# Interface swaps in a minibinder against a sigma-70 factor

The starting design was a helical minibinder of 66 residues, modelled against the DNA-directed RNA polymerase sigma-70 factor of Echinicola pacifica.

Starting binder: SIERLFAIAYYLARRAERKGDPELRPLVFALFILKSILEESPDEEERRPFLRLFRIVLEELARRLQ

Target, possibly one domain of the protein: MIMGDTTFSDTYILDRIRQGDQKSFDRLYQHYWEILYRSAYSRIKSHDLAEDIVQEVFMDIWKRRSTLKIKGSIKVYLLTAVKYHIFKLVQEMHLHEELDLAKLSLSRLQENTVELDDIYQLIEHSLEKLPSSHAAIFQMHRMEGMSIPEVSDALQMAPQTIYNALSRITKQLKNELKGYYTLFL

The binder sat mainly on its second and third helices. In helix 2, Pro26 and Leu27 covered target Tyr120, while binder Phe29, Phe32 and Ile33 met a largely hydrophobic surface including target Leu127, Phe138, Met143 and Leu173. Helix 3 lay against target Leu116, Ile119 and Leu177. Salt bridges joined binder Glu40 to target Arg142 and binder Glu46 to target Lys174.

All structures and binding effects described here were computed, and none is an experimental observation. Each round applied one or more swaps to the baseline, the best design up to that point.

## The end of helix 2

Round 1 tested E40T, and the predicted binding verdict was neutral. Binder Glu40 had paired with target Arg142 and rested against Thr170. The short, uncharged threonine lost the salt bridge and only grazed target Thr170, suggesting that this ion pair contributed little net benefit. The starting design remained the baseline.

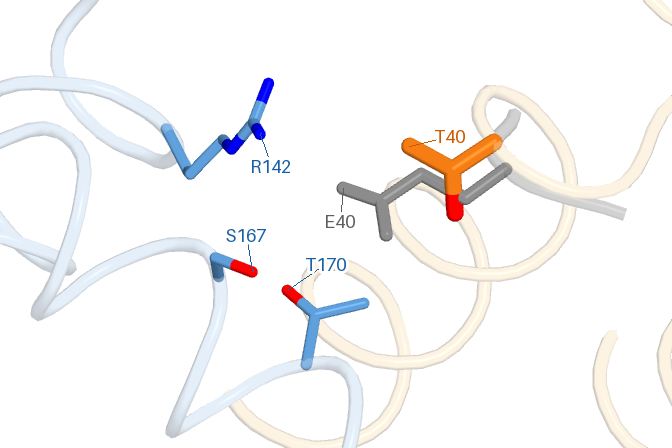
E40T, with the old side chain in gray, the new one in orange, and target Arg142, Ser167 and Thr170 in blue. These views use one predicted model apiece and draw its polar contacts as dashes; the text counts only contacts that most of the models share.

In round 2, computed binding after E40Q/Q66H was about the same. Glutamine removed the charge that binder Glu40 had offered target Arg142, while binder Gln66 had made no consistent contact. The variant could not be placed reliably on the target, so its contacts were unknown. Neither swap was kept.

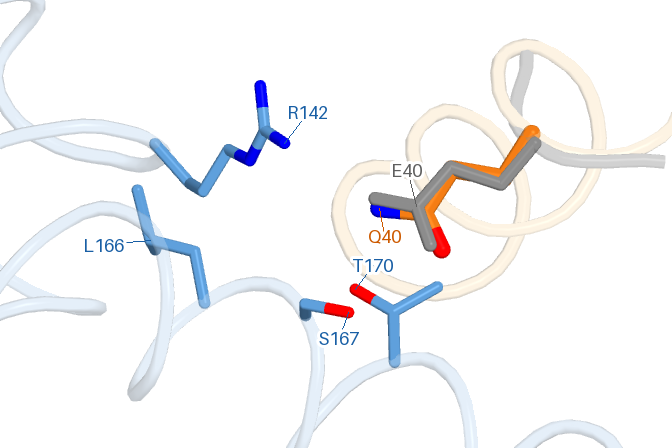
E40Q beside target Arg142, Leu166, Ser167 and Thr170.

## Helix 1

The Y10W variant of round 3 rose above the baseline in predicted affinity. Binder Tyr10 had only brushed target Met143, whereas tryptophan lay against target Ile44, Lys45 and Gly145. The larger indole ring plausibly buried surface that tyrosine could not reach. Y10W was carried forward.

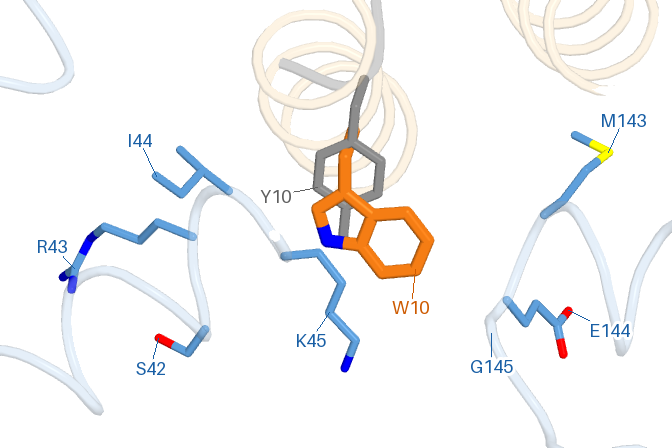
Y10W among target Ile44, Lys45, Met143, Glu144 and Gly145.

For R4K/L58V in round 4, the modelled verdict was unfavorable. Lysine at binder position 4 stayed against target Leu49 and Leu89 but lost arginine's salt bridge to Glu92. At binder position 58, the shorter valine gave up leucine's contact with target Met93. Either loss could have mattered, and new contacts along helix 3 apparently did not compensate. Both swaps were dropped.

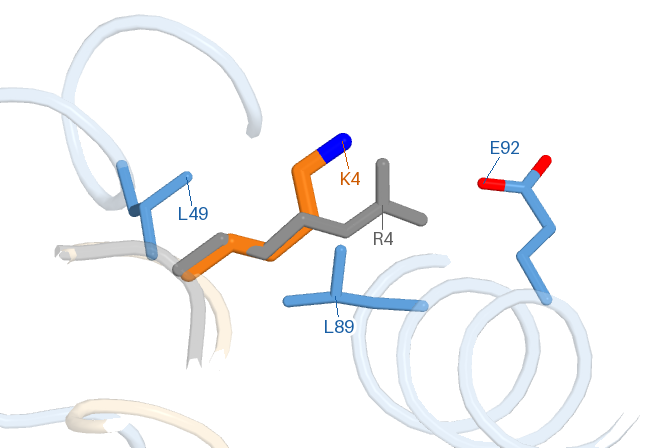
R4K with target Leu49, Leu89 and Glu92.

## The surface around target Tyr120 and the flanking helix 1

Binding after I33A/I56A, in round 5, was predicted to be essentially unchanged. Binder Ala33 still met target Ile123 and Leu173 but no longer reached Phe138, and binder Ala56 kept only a trace of isoleucine's contact with target Leu116. The binder shifted, and new helix 1 contacts, including a salt bridge from its Arg4 to target Glu97, may have offset the lost bulk. The baseline retained both isoleucines.

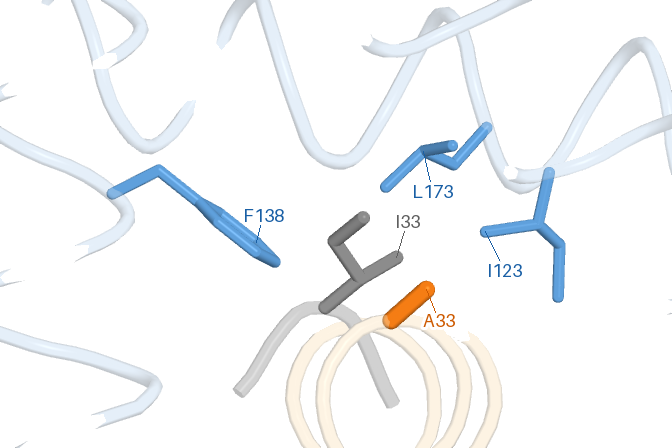
I33A facing target Ile123, Phe138 and Leu173.

In round 6, the L27P variant's predicted affinity climbed far above the baseline. Both leucine and proline at binder position 27 leaned on target Tyr120, so the local contact did not explain the gain. Proline restricts the backbone and is often accommodated in a helix's first turn, where it may have favored a better docking geometry. The pose did shift, ending a close approach between the negative charges of binder Glu3 and target Asp48, although that had also happened without benefit in round 5. L27P joined Y10W in the baseline.

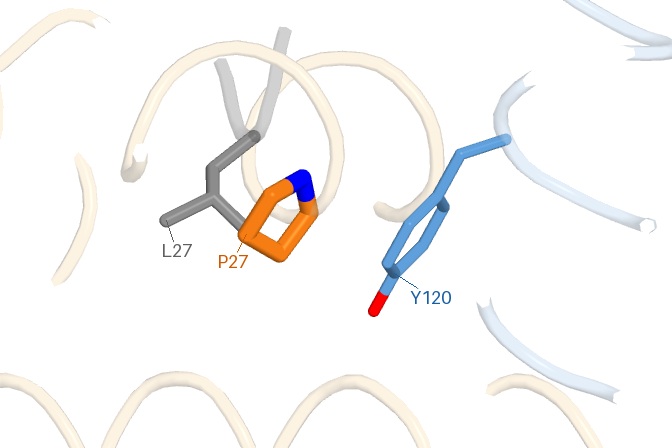
L27P next to target Tyr120.

Round 7 introduced R18G/P26Q, with an unfavorable computed verdict. Binder Gln26 preserved proline's contact with target Tyr120 and added a hydrogen bond to Glu124, while binder position 18 had no stable partner before or after. Elsewhere, binder Trp10 lost contact with target Met143 and Glu144. Glycine may have loosened helix 1, or removing proline may have relaxed the start of helix 2, but the effects were not separated. The pair was discarded.

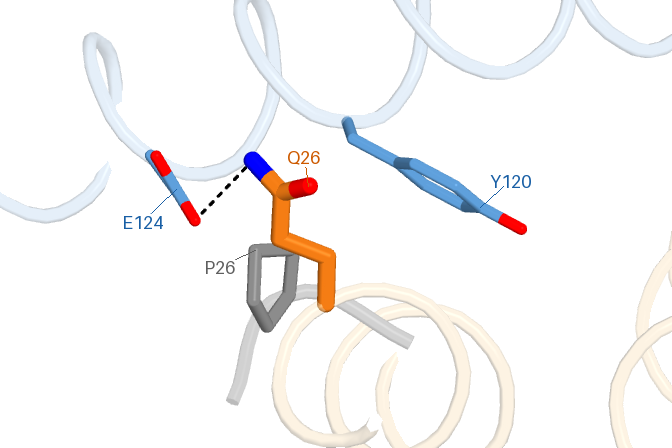
P26Q with target Tyr120 and Glu124.

Predicted binding after R14D in round 8 was much the same. Binder Arg14 had no persistent target contact in that baseline, and aspartate only skimmed target Lys83. Such loose engagement may explain why a charge reversal was tolerated. The swap was not adopted.

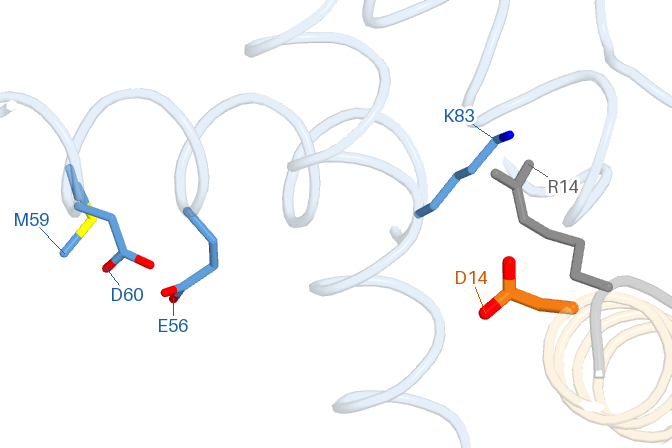
R14D near target Glu56, Met59, Asp60 and Lys83.

The A30W/R64E variant of round 9 sank far below the baseline in modelled affinity. Binder Ala30 had sat against target Tyr120, which binder Arg64 also touched lightly, and the variant yielded no dependable bound arrangement. A tryptophan in space suited to a methyl group could have crowded the interface, although the charge reversal at position 64 could also have contributed. The baseline was unchanged.

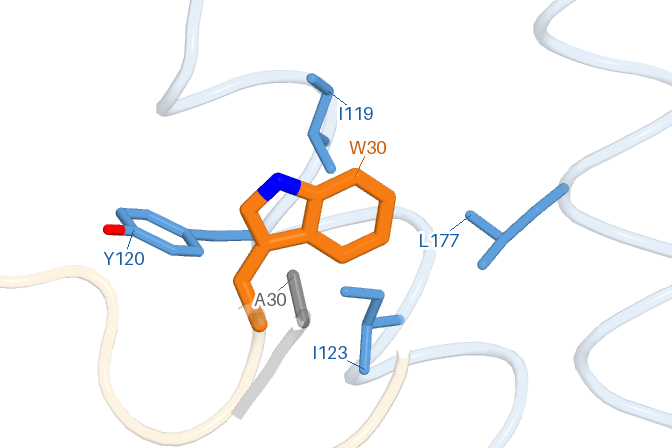
A30W amid target Ile119, Tyr120, Ile123 and Leu177.

## Charged positions on helices 3 and 2

For E59Q/E60D in round 10, the predicted verdict was favorable. Binder Asp60 maintained glutamate's contact with target Leu116 and added a hydrogen bond to Tyr120. Binder position 59 stayed peripheral, trading a glancing contact with target Leu109 for similarly light ones with Leu99 and Lys103. Binder Ile37 also gained contact with target Leu173. The shorter acid may have been better placed for the tyrosine hydroxyl, but neither swap was tested alone. Both entered the baseline.

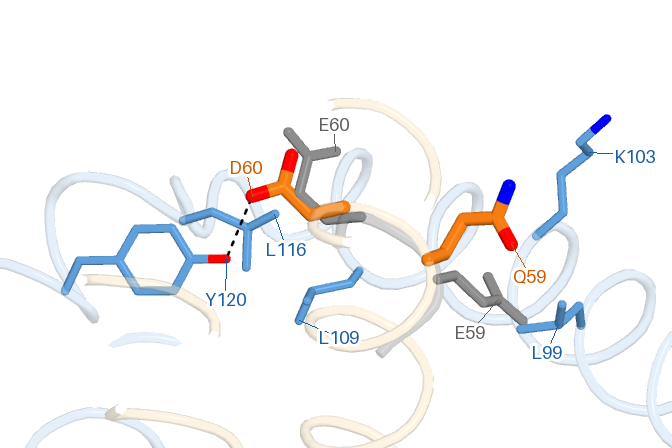
E59Q/E60D with target Leu99, Lys103, Leu109, Leu116 and Tyr120.

In round 11, modelled binding after E40K was about the same. Binder Lys40 stayed against target Thr170 but lost glutamate's salt bridge to Arg142, and the pose moved. Tolerance of even a positive charge reinforced the inference that this bridge was dispensable. The baseline kept Glu40.

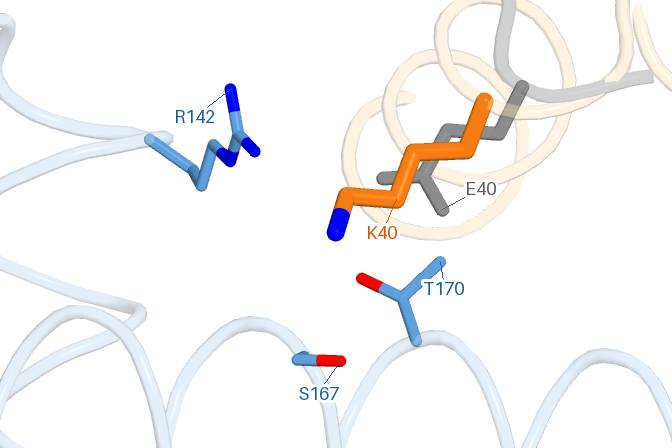
E40K beside target Arg142, Ser167 and Thr170.

The expected affinity of the R55A variant, in round 12, stayed level with the baseline. Binder Arg55 had made marginal contact with target Glu98 and Ala102, whereas alanine settled against target Glu98 and Leu99. Helix 1 also gained contacts with target Leu89 and His96, but the added packing brought no evident advantage, and the swap was left behind.

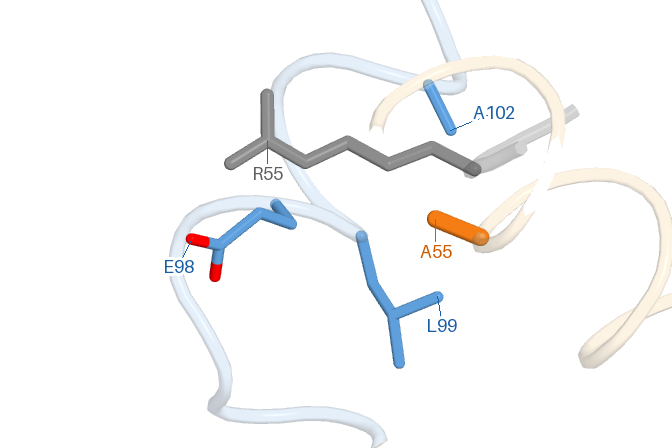
R55A facing target Glu98, Leu99 and Ala102.

## The binding face of helix 2

Round 13 combined P26R/F29T, and the computed verdict was neutral. Binder Arg26 held the contact with target Tyr120 and formed a salt bridge to Glu124. Binder Thr29 only grazed target Ile123, Leu127 and Met143, whereas phenylalanine had lain firmly against the latter two. In the shifted pose, an electrostatic gain may have balanced a packing loss, or both may have been minor. Neither swap was retained.

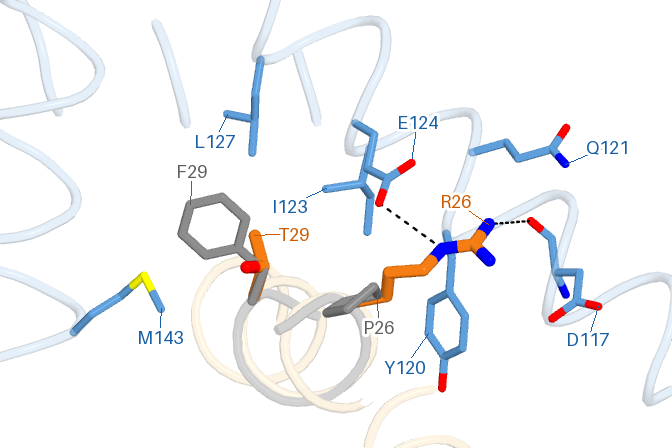
P26R/F29T with target Tyr120, Ile123, Glu124, Leu127 and Met143.

Binding after F32N/D60N in round 14 was predicted to be far weaker. Binder Phe32 had spanned target Phe138, Arg142 and Met143, but the small, polar asparagine scarcely reached Arg142. Binder Asn60 remained against target Leu116 without the hydrogen bond to Tyr120. As the binder moved, its Glu40 also parted from target Arg142, and its Val57 from target Tyr120. Lost aromatic packing and lost hydrogen bonding were both plausible causes, and the pair was rejected.

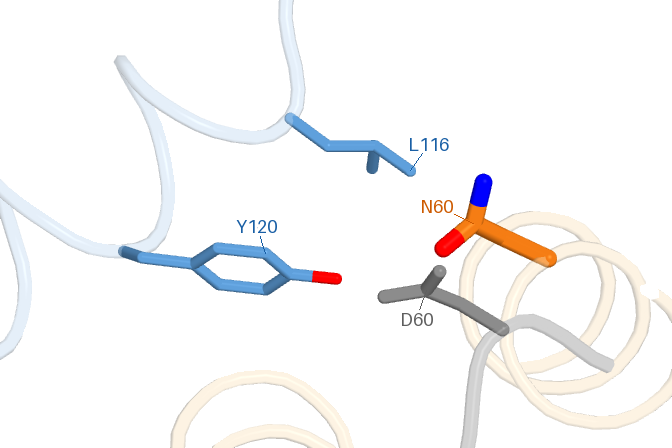
D60N next to target Leu116 and Tyr120.

In round 15, the F32M variant's computed affinity fell below the baseline. Binder Met32 retained contact with target Met143 but not with Phe138 or Arg142, and the pose shifted. This single swap suggested that hydrophobicity alone was insufficient: a broad, rigid ring could cover the target's aromatic and arginine side chains as a flexible thioether did not. The baseline kept Phe32.

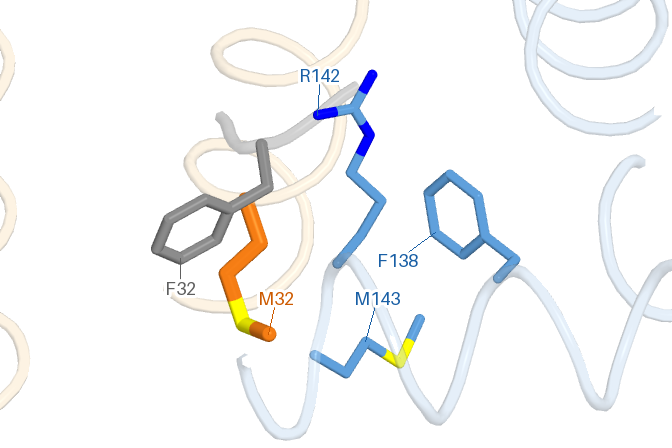
F32M facing target Phe138, Arg142 and Met143.

For I37E/E40D in round 16, the modelled verdict was strongly unfavorable. Binder Ile37 had rested on target Leu173 and Lys174; glutamate left Leu173, stayed by Lys174 and hydrogen-bonded to target Tyr181. Binder Asp40 paired with target Lys174 instead of Arg142. In the altered pose, binder Ser41 and Glu46 lost contacts with that lysine, and binder Ala30 left target Tyr120. Because other swaps at position 40 had been tolerated, a charge on the hydrophobic surface under position 37 was the likelier cause, though it was not isolated. Both swaps were discarded.

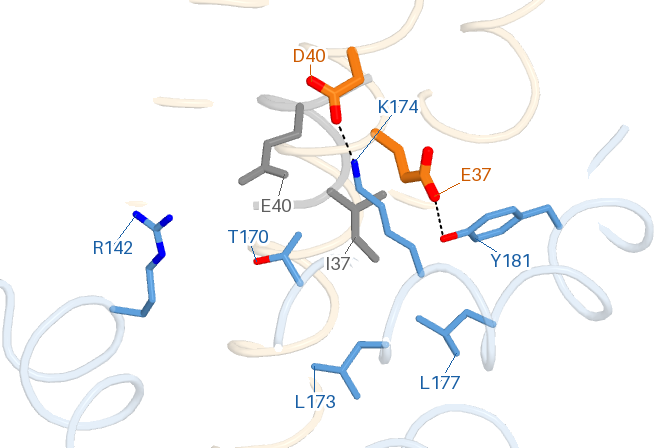
I37E/E40D among target Arg142, Thr170, Leu173, Lys174, Leu177 and Tyr181.

Predicted binding after P26R alone, in round 17, was about the same. Like proline, binder Arg26 lay against target Tyr120, and it added salt bridges to target Asp117 and Glu124. The cost of desolvating and ordering a long charged side chain may have cancelled their benefit. The result also implied that F29T had cost little in round 13. The baseline stood.

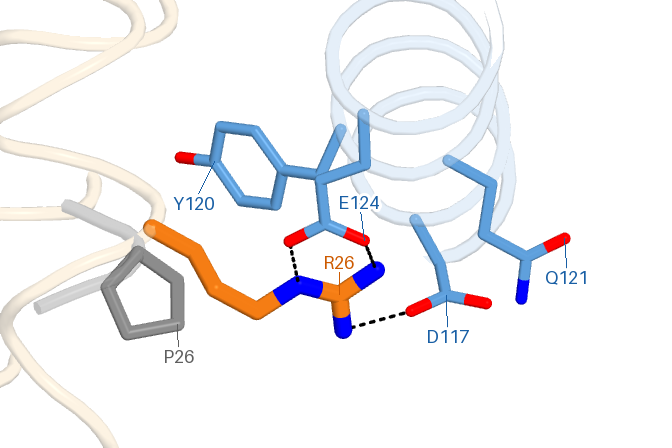
P26R with target Asp117, Tyr120, Gln121 and Glu124.

## The whole interface

The best design was the baseline established in round 10. It carried Y10W/L27P/E59Q/E60D, had a confidently modelled interface, and was predicted to bind far better than the start.

Final binder: SIERLFAIAWYLARRAERKGDPELRPPVFALFILKSILEESPDEEERRPFLRLFRIVLQDLARRLQ

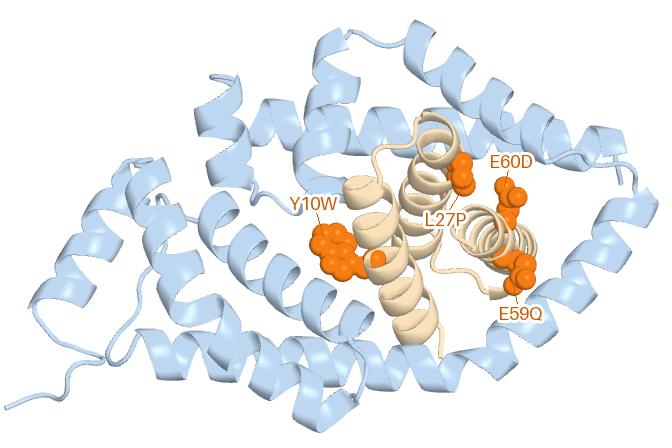
The final complex, with the target in pale blue, the binder in pale orange, and side chains that differ from the start as orange spheres.

The predictions favored a hydrophobic helix 2 face over target Phe138, Met143 and Leu173. Binder position 32 did best with phenylalanine, and position 37 probably needed a nonpolar side chain, whereas positions 29, 33 and 56 tolerated smaller residues in the combinations tested. Around target Tyr120, the preferred binder had proline at 27, a small residue at 30, and a hydrogen-bonding aspartate at 60 accompanied by glutamine at 59; of these, only the proline's benefit was isolated.

On helix 1, the predictions favored tryptophan over tyrosine at position 10, although its partners varied and it finally rested on target Met143. The final model also paired binder Arg18 with target Asp52 and binder Arg64 with target Asp117, a further reason not to blame the paired swaps of rounds 7 and 9 on helix 2 alone.

The modelled results argued against removing the ring at binder position 32 and, less certainly, against bulk at 30, an acid at 37, and the combinations R4K/L58V and R18G/P26Q. Salt bridges added at 26 or removed at 40 changed little, so the predictions favored close packing and a constrained start to helix 2 over additional charge pairs.